# Mutating a nanobody against a BrnT family toxin

The target was a bacterial BrnT family toxin: MPDVNHILNEILFEWDSRKATTNLRKHGVRLELACEVFFDPFLYVVDEHEYVADELREKVIGLTRDWQLIFVVYVMREDRIRLVSAREATAAERMLYENQ

The starting binder was a nanobody (VHH) of 126 residues: EVQLLESGGGEVQPGGSLRLSCAASGFLFSNKVMSWYRQAPGKQREWVSTISSSGSTYYAESVKGRFTISRDNAKNTLYLQMSSLRAEDTAVYYCAAGNVVALLSLRGSEDYVDYWGQGTLVTVKP

Folding the sequences together gives this model.
Amino acid sequence: MPDVNHILNEILFEWDSRKATTNLRKHGVRLELACEVFFDPFLYVVDEHEYVADELREKVIGLTRDWQLIFVVYVMREDRIRLVSAREATAAERMLYENQ
Amino acid sequence: EVQLLESGGGEVQPGGSLRLSCAASGFLFSNKVMSWYRQAPGKQREWVSTISSSGSTYYAESVKGRFTISRDNAKNTLYLQMSSLRAEDTAVYYCAAGNVVALLSLRGSEDYVDYWGQGTLVTVKP
């Protein structure tokens, strides 16, 4: 399965191209946009995570440059961040971010 | 107001031990990647150790096996246990906070540090 590589602010991001297509259809969010949240100084780490296939999936909520609040699921790799999925934050998730 | 306040520095003999603390306030400590840096007289500041929000630890080669980084999220405190100290460990030690990208840029890069402490001096006698 082809992976997409994307560099933003000298950080390497990657994702599965088919999952990116599914994510855009299901959630209306491009994974390129989701990368921007990792540069939000107020990036919020959700205290709920799980292992899938021996990889720790982590969850964050952060703002894009255009002030969209995005919930992102990712895996930290040795030299990169692998995006699994992204969507707009729910109202409850926005409250977590705003009340941190 | 964000504060990072280091303590625990002092003078020590070669082979001795010190424990540094960094008290944090004004931000969500449990969400931050926390690091120690140091700067010896006349030298550039260098990375020492990092601990992720989930507790994964990383060390500069020069300190592996001698230093241990830890955190207590309930107390908003970062620690550095230093042992087998050497003269070359003499430096001002700085507490630093960043987000998850700090893990990637950077066991050595300050580009993604959001907040710095004031520093605490460690002197290992010759």

The site ran from target Phe38 and Phe39, in a helix, through the loop from Asp40 to Val45, and took in the strand residues Ile11, Tyr74, Met76 and Ile81. In the starting model, the binder's CDR1 met the loop through Leu28, Asn31 and Lys32, while CDR3 covered the hydrophobic helix and strand residues with Val100, Val101, Leu103, Leu104 and Tyr112. Numbering is sequential along each chain and follows no antibody scheme.

All structures and binding outcomes here were computed, and none was measured.

## L104F

With L104F, predicted binding held steady. In the starting design, Leu104 of CDR3 lay against target Ile11, Met76, Asp79, Arg80 and Ile81, and phenylalanine met the same residues. Binder Val100 also reached target Met76. The patch apparently had room for a ring but gained nothing from it, so leucine stayed.

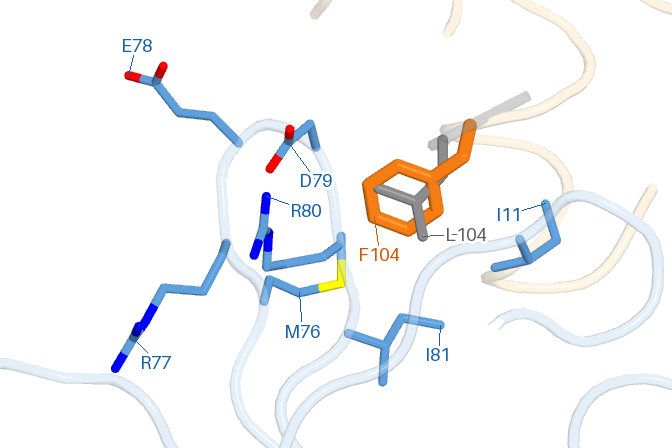
L104F beside target Ile11, Met76 and Arg77 through Ile81, with the old side chain in gray, the new one in orange and target residues in blue. Here and below, any dashes link polar atoms that lie close in one sampled model; the text follows the consensus of the predictions, so the two can differ.

## M34L

The next candidate carried M34L, and modelled binding was about the same. Neither methionine nor leucine at this CDR1 position made a lasting contact with the target. A hydrogen bond appeared elsewhere, from binder Ser54 to target Glu58, without evident benefit, and the mutation was not kept.

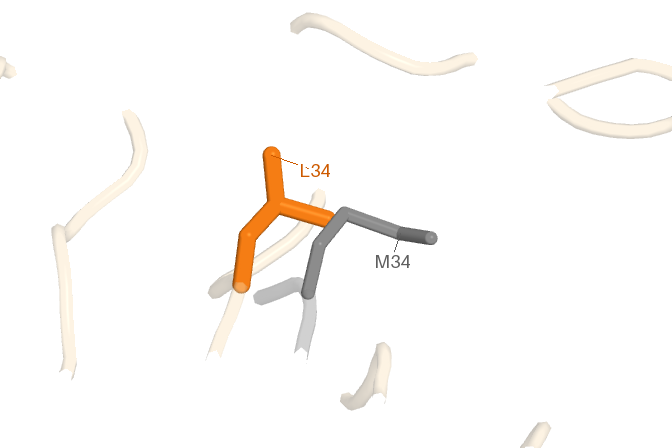
M34L, with no target residue near enough to be drawn.

## L106P

L106P improved predicted binding. Position 106 in CDR3 had no stable contact with the target as either leucine or proline. Elsewhere, binder Asn99 lost its hydrogen bond to the backbone of target Phe38, and binder Val100 moved off target Tyr74, so the contacts do not explain the gain. Proline restricts the backbone and may have favored a useful shape of the long loop. This candidate became the best design so far.

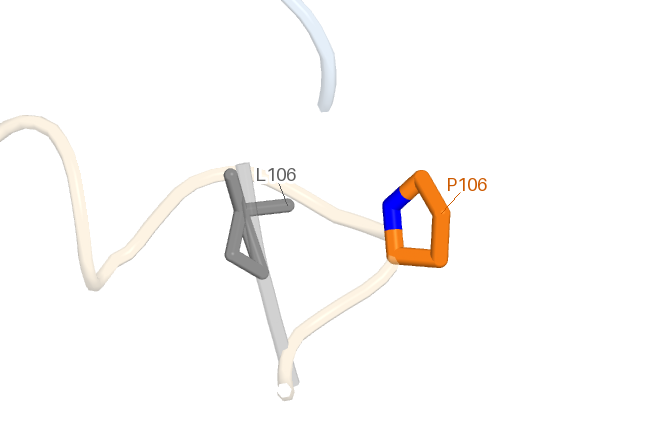
L106P, with the old binder laid onto the new pose and no target residue close enough to show.

## N31D

For N31D, the computed verdict was strongly unfavorable. Asn31 in CDR1 had rested on target Val45 and hydrogen-bonded to its backbone, and aspartate kept both contacts. The contacts lost with L106P even returned, so the contact pattern gives no clear cause. One possibility is the cost of taking a charged carboxylate out of water and setting it against the target's backbone, where a neutral amide can both donate and accept hydrogen bonds. Asn31 was retained.

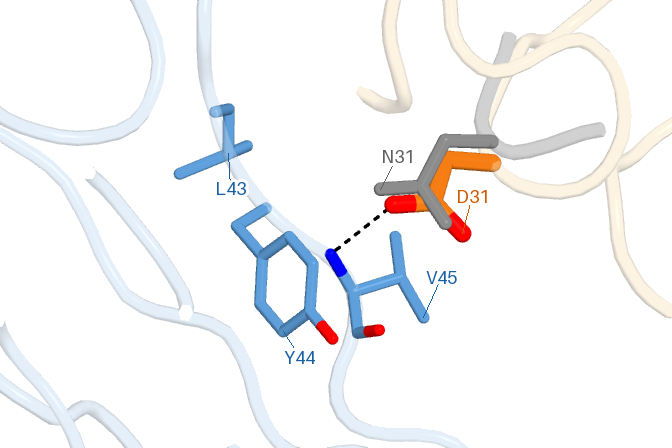
N31D beside target Leu43, Tyr44 and Val45.

## D114L

With D114L in place, the nanobody was predicted to bind far better. Asp114, near the end of CDR3, had only grazed target Pro41, whereas leucine packed against it. Binder Asn99 also gained a hydrogen bond to the backbone of that proline.

A proline ring offers a nonpolar surface, which suits leucine much better than a carboxylate. The gain plausibly came from that match together with the new hydrogen bond. The best design so far now carried L106P and D114L.

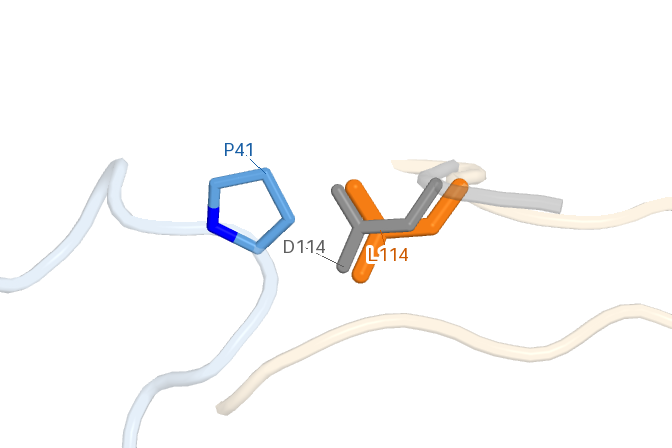
D114L beside target Pro41.

## N31I

With N31I, modelled binding weakened. Isoleucine still lay on target Val45 and added packing against Tyr44, but its hydrocarbon side chain could not replace the hydrogen bond from binder Asn31 to the Val45 backbone. The added nonpolar contact seemed a poor trade for that bond, and the mutation was dropped.

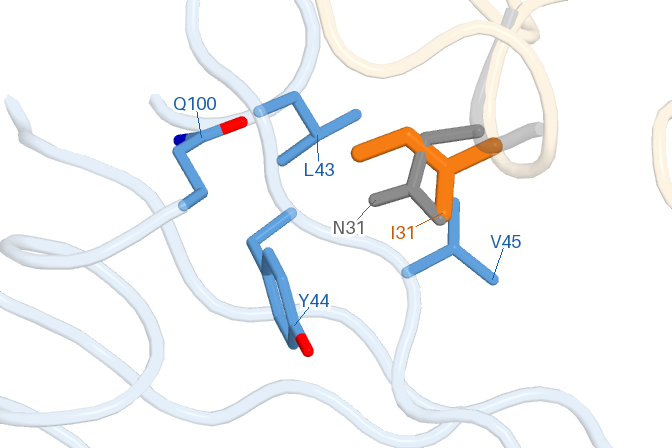
N31I with target Leu43, Tyr44, Val45 and Gln100.

## E110A

E110A was tried next, and binding held level in the model. Neither Glu110 in CDR3 nor the alanine replacing it engaged the target steadily, which may be why removing the charge mattered so little. Binder Tyr112 picked up a contact with target Asn9, but the best design so far was unchanged.

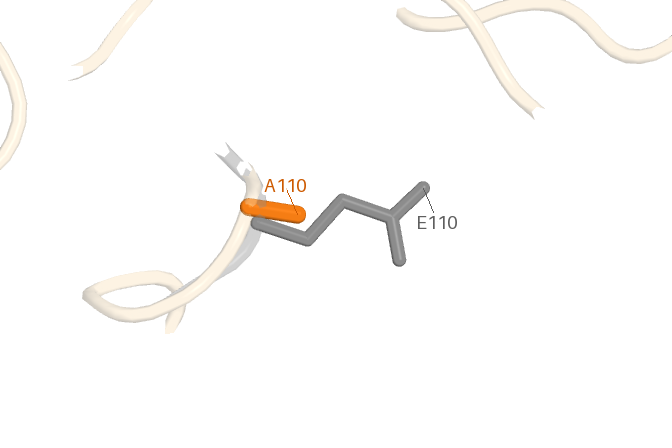
E110A, with no target residue within drawing range.

## K32G

K32G sharply weakened predicted binding. Lys32 in CDR1 had hydrogen-bonded to the backbone of target Pro41, and glycine made no lasting contact at all. Binder Asn99 lost its own bond to the Pro41 backbone as well. Removing the lysine thus seemed to undo a small polar network around the proline, and glycine may also have loosened CDR1. Lysine was kept.

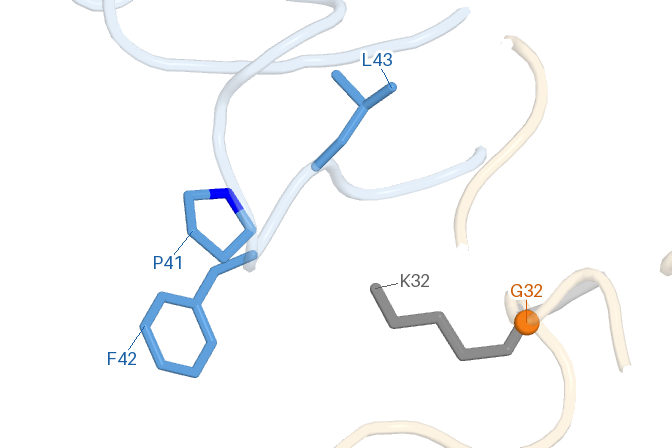
K32G near target Pro41, Phe42 and Leu43.

## K32Y

For K32Y, the prediction was strongly unfavorable. Tyrosine merely brushed target Pro41, where lysine had made a hydrogen bond. Binder Asn99 gave up its bonds to the backbone of target Asp40 and Pro41 and bonded to that of Phe38, while binder Val100 lost touch with target Met76. A rigid ring apparently could not stand in for a flexible chain ending in an amine, and the candidate was set aside.

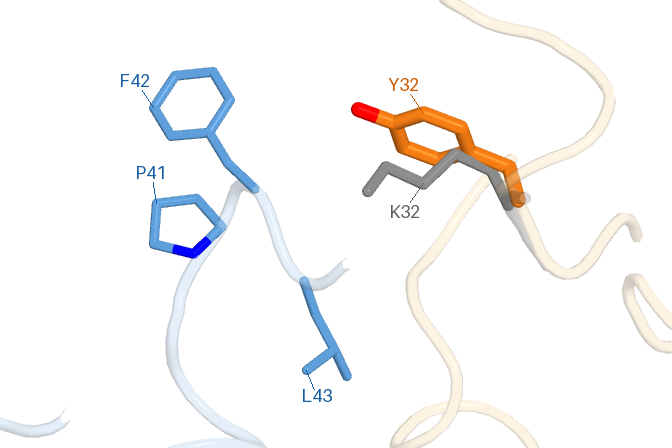
K32Y alongside target Pro41, Phe42 and Leu43.

## N31Y

With N31Y in place, the nanobody was expected to bind far worse. Tyrosine packed against target Tyr44 and Val45 but lacked asparagine's hydrogen bond to the Val45 backbone. Next door, binder Lys32 lost its bond to target Pro41. The ring may have shifted this stretch of CDR1, which would fit a larger penalty than isoleucine incurred. The mutation was not carried forward.

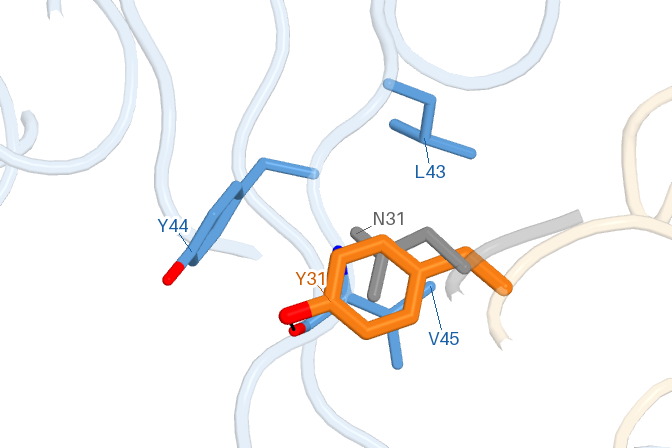
N31Y against target Leu43, Tyr44 and Val45.

## L103E

With L103E, computed binding stayed about level. Leu103 in CDR3 made only glancing contact with target Met76 in the best design so far, and glutamate packed against it, presumably through its methylene groups.

Elsewhere, binder Asn31 reached target Tyr44, binder Ser54 bonded to target Glu58, and binder Val100 exchanged target Met76 for Leu43. Binder Lys32 lost its bond to target Pro41. These changes may have cancelled out, and they showed that losing the Lys32 bond did not always bring a penalty. Leucine remained.

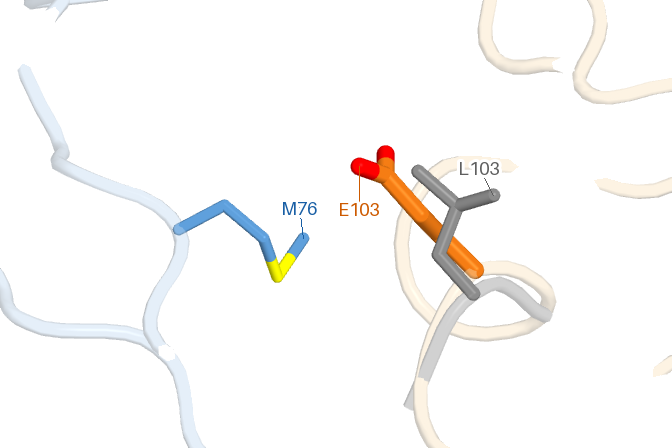
L103E beside target Met76.

## V100P

The next candidate carried V100P, and binding dropped in the model. Val100 in CDR3 had nestled among target Phe38, Tyr74 and Met76. Proline left that cluster and lay on target Leu43, and the adjacent binder Asn99 lost its bond to the Pro41 backbone. Unlike position 106, this position packed directly on the target, and proline's ring probably could not supply valine's shape or backbone geometry. Valine stayed.

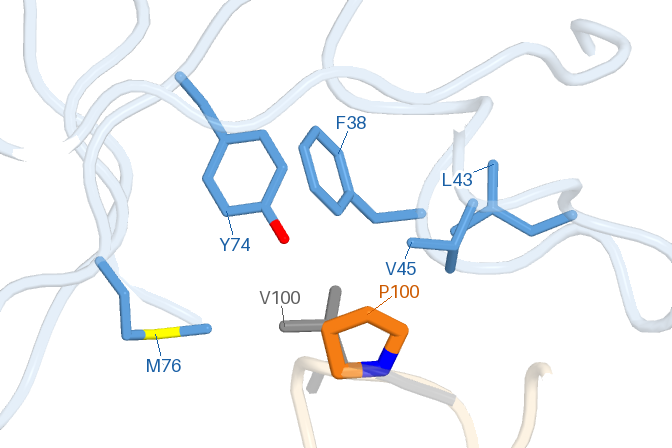
V100P with target Phe38, Leu43, Val45, Tyr74 and Met76.

## N31W

N31W greatly weakened predicted binding. Tryptophan touched target Val45 and extended to Asp47, but the hydrogen bond to the Val45 backbone was gone. Binder Leu28 also moved from target Tyr44 to Gln100, suggesting that CDR1 had to sit differently to accommodate the indole. Asn31 was again retained.

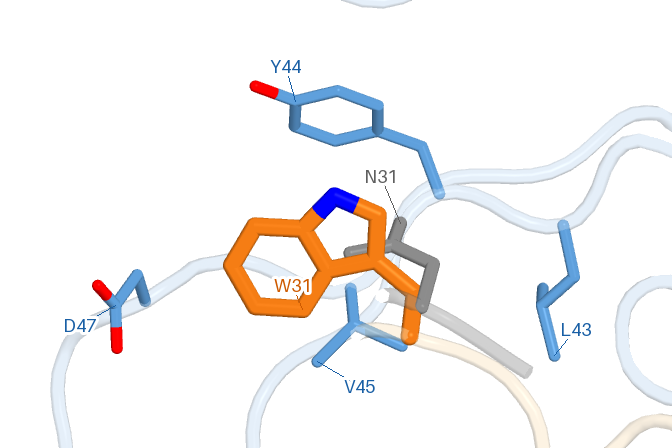
N31W with target Leu43, Tyr44, Val45 and Asp47.

## R107K

For R107K, the computed verdict was neutral. This CDR3 position had no persistent target contact with either side chain, and nothing else at the interface changed. That fitted an exchange of one positive residue for another away from the contact surface, and arginine was left in place.

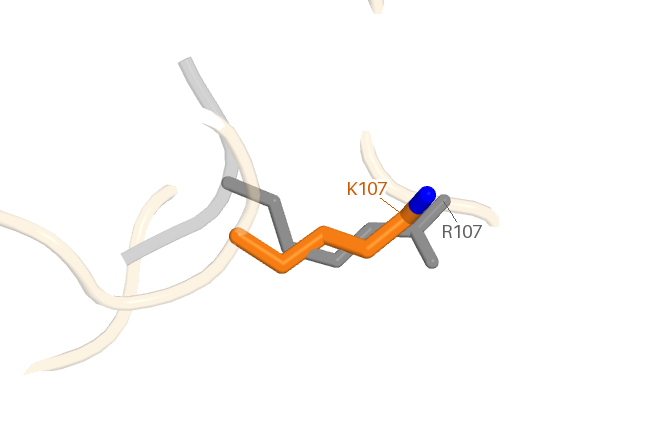
R107K, with no target residue close enough to appear.

## L114F

With L114F in place, the nanobody was predicted to bind far worse. Phenylalanine kept leucine's packing on target Pro41 and added Phe39. However, the hydrogen bond from binder Asn99 to the Pro41 backbone gave way to one with the Phe38 backbone. The larger ring may have pushed CDR3 out of the arrangement that leucine allowed, so the extra contact did not help. Leu114 was kept.

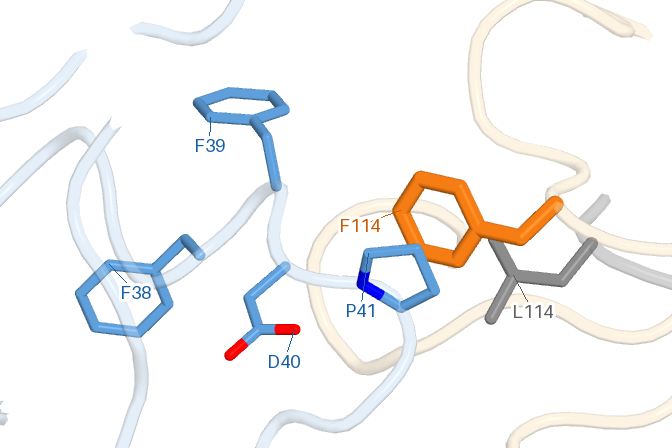
L114F beside target Phe38, Phe39, Asp40 and Pro41.

## K32W

With K32W, modelled binding fell steeply. Tryptophan only skimmed target Pro41 and did not reproduce lysine's hydrogen bond, and binder Asn99 switched from the backbone of Pro41 to that of Phe38. Glycine, tyrosine and tryptophan had each lost both the position 32 and the Asn99 bonds to Pro41, so size alone was an unlikely cause. Lysine's reach and charged tip probably mattered, and it stayed.

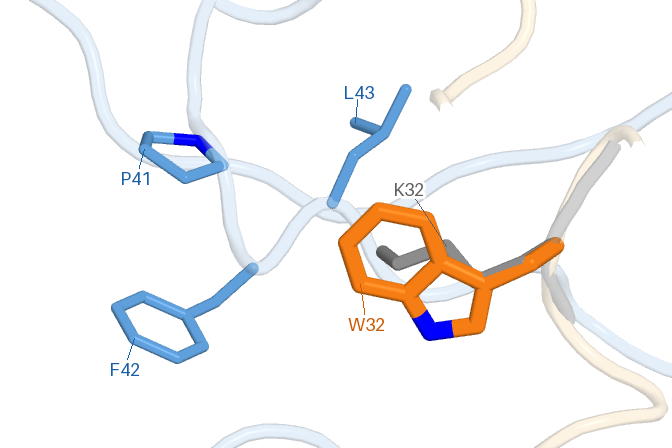
K32W next to target Pro41, Phe42 and Leu43.

## L114Y

L114Y was tried, and predicted binding dropped. Tyrosine packed on target Pro41 as leucine had, and binder Asn31 gained contact with target Tyr44. But binder Asn99 lost both its bond to the Pro41 backbone and its packing on target Leu43. As with phenylalanine, an aromatic ring here seemed to unsettle Asn99, and the mutation was not adopted.

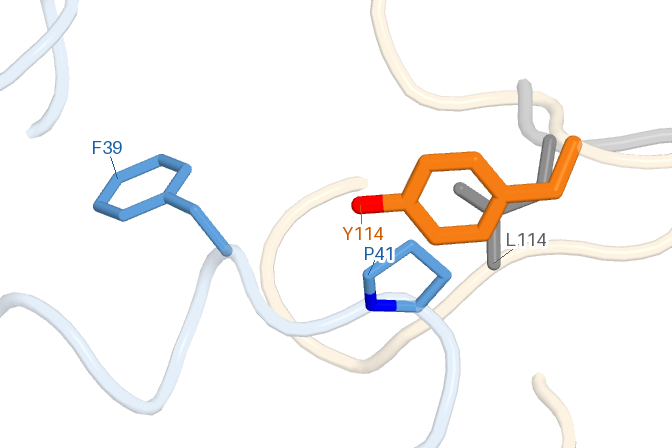
L114Y beside target Phe39 and Pro41.

## The final design and what the target favors

The best design overall carried L106P and D114L: EVQLLESGGGEVQPGGSLRLSCAASGFLFSNKVMSWYRQAPGKQREWVSTISSSGSTYYAESVKGRFTISRDNAKNTLYLQMSSLRAEDTAVYYCAAGNVVALLSPRGSEDYVLYWGQGTLVTVKP

It was predicted to bind far better than the starting nanobody, and its interface was modelled with confidence.

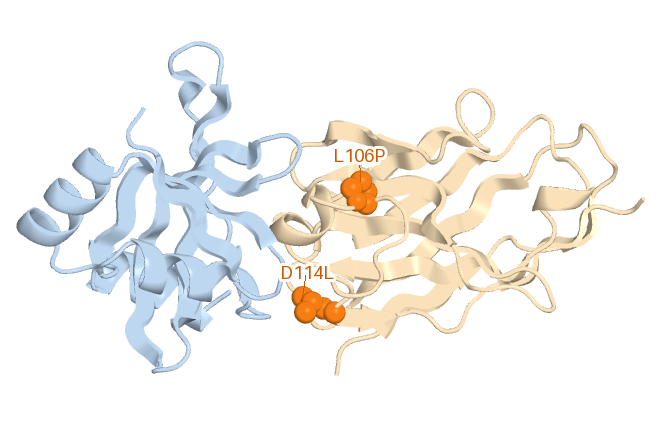
The whole final complex, with the target in pale blue, the binder in pale orange and the side chains changed by L106P and D114L as orange spheres.

The predictions favored a binder that hydrogen-bonds to the backbone of the target loop from Asp40 to Val45. That meant a small neutral amide at binder position 31 for target Val45, lysine at 32 for target Pro41, and Asn99 for target Asp40 and Pro41. Asn99 was never mutated, but every candidate that lost its bond to Pro41 fared worse. At binder position 114, leucine suited the Pro41 ring better than an acidic or aromatic side chain did.

On the hydrophobic patch, the models favored valine at binder position 100, against target Phe38, Tyr74 and Met76, and accepted leucine or phenylalanine at 104, by target Ile11, Met76 and Ile81. Binder Leu28, Val101 and Tyr112 added packing, though their importance went untested. Away from the contacts, proline was favored at 106, while the mutations at 34, 107 and 110 made little difference, as did glutamate at the marginal position 103.

The predictions argued against a negative charge or hydrophobic bulk at 31, glycine or aromatics at 32, proline at 100 and aromatics at 114. Along the target loop, extra packing from a larger side chain did not make up for a disturbed backbone hydrogen bond.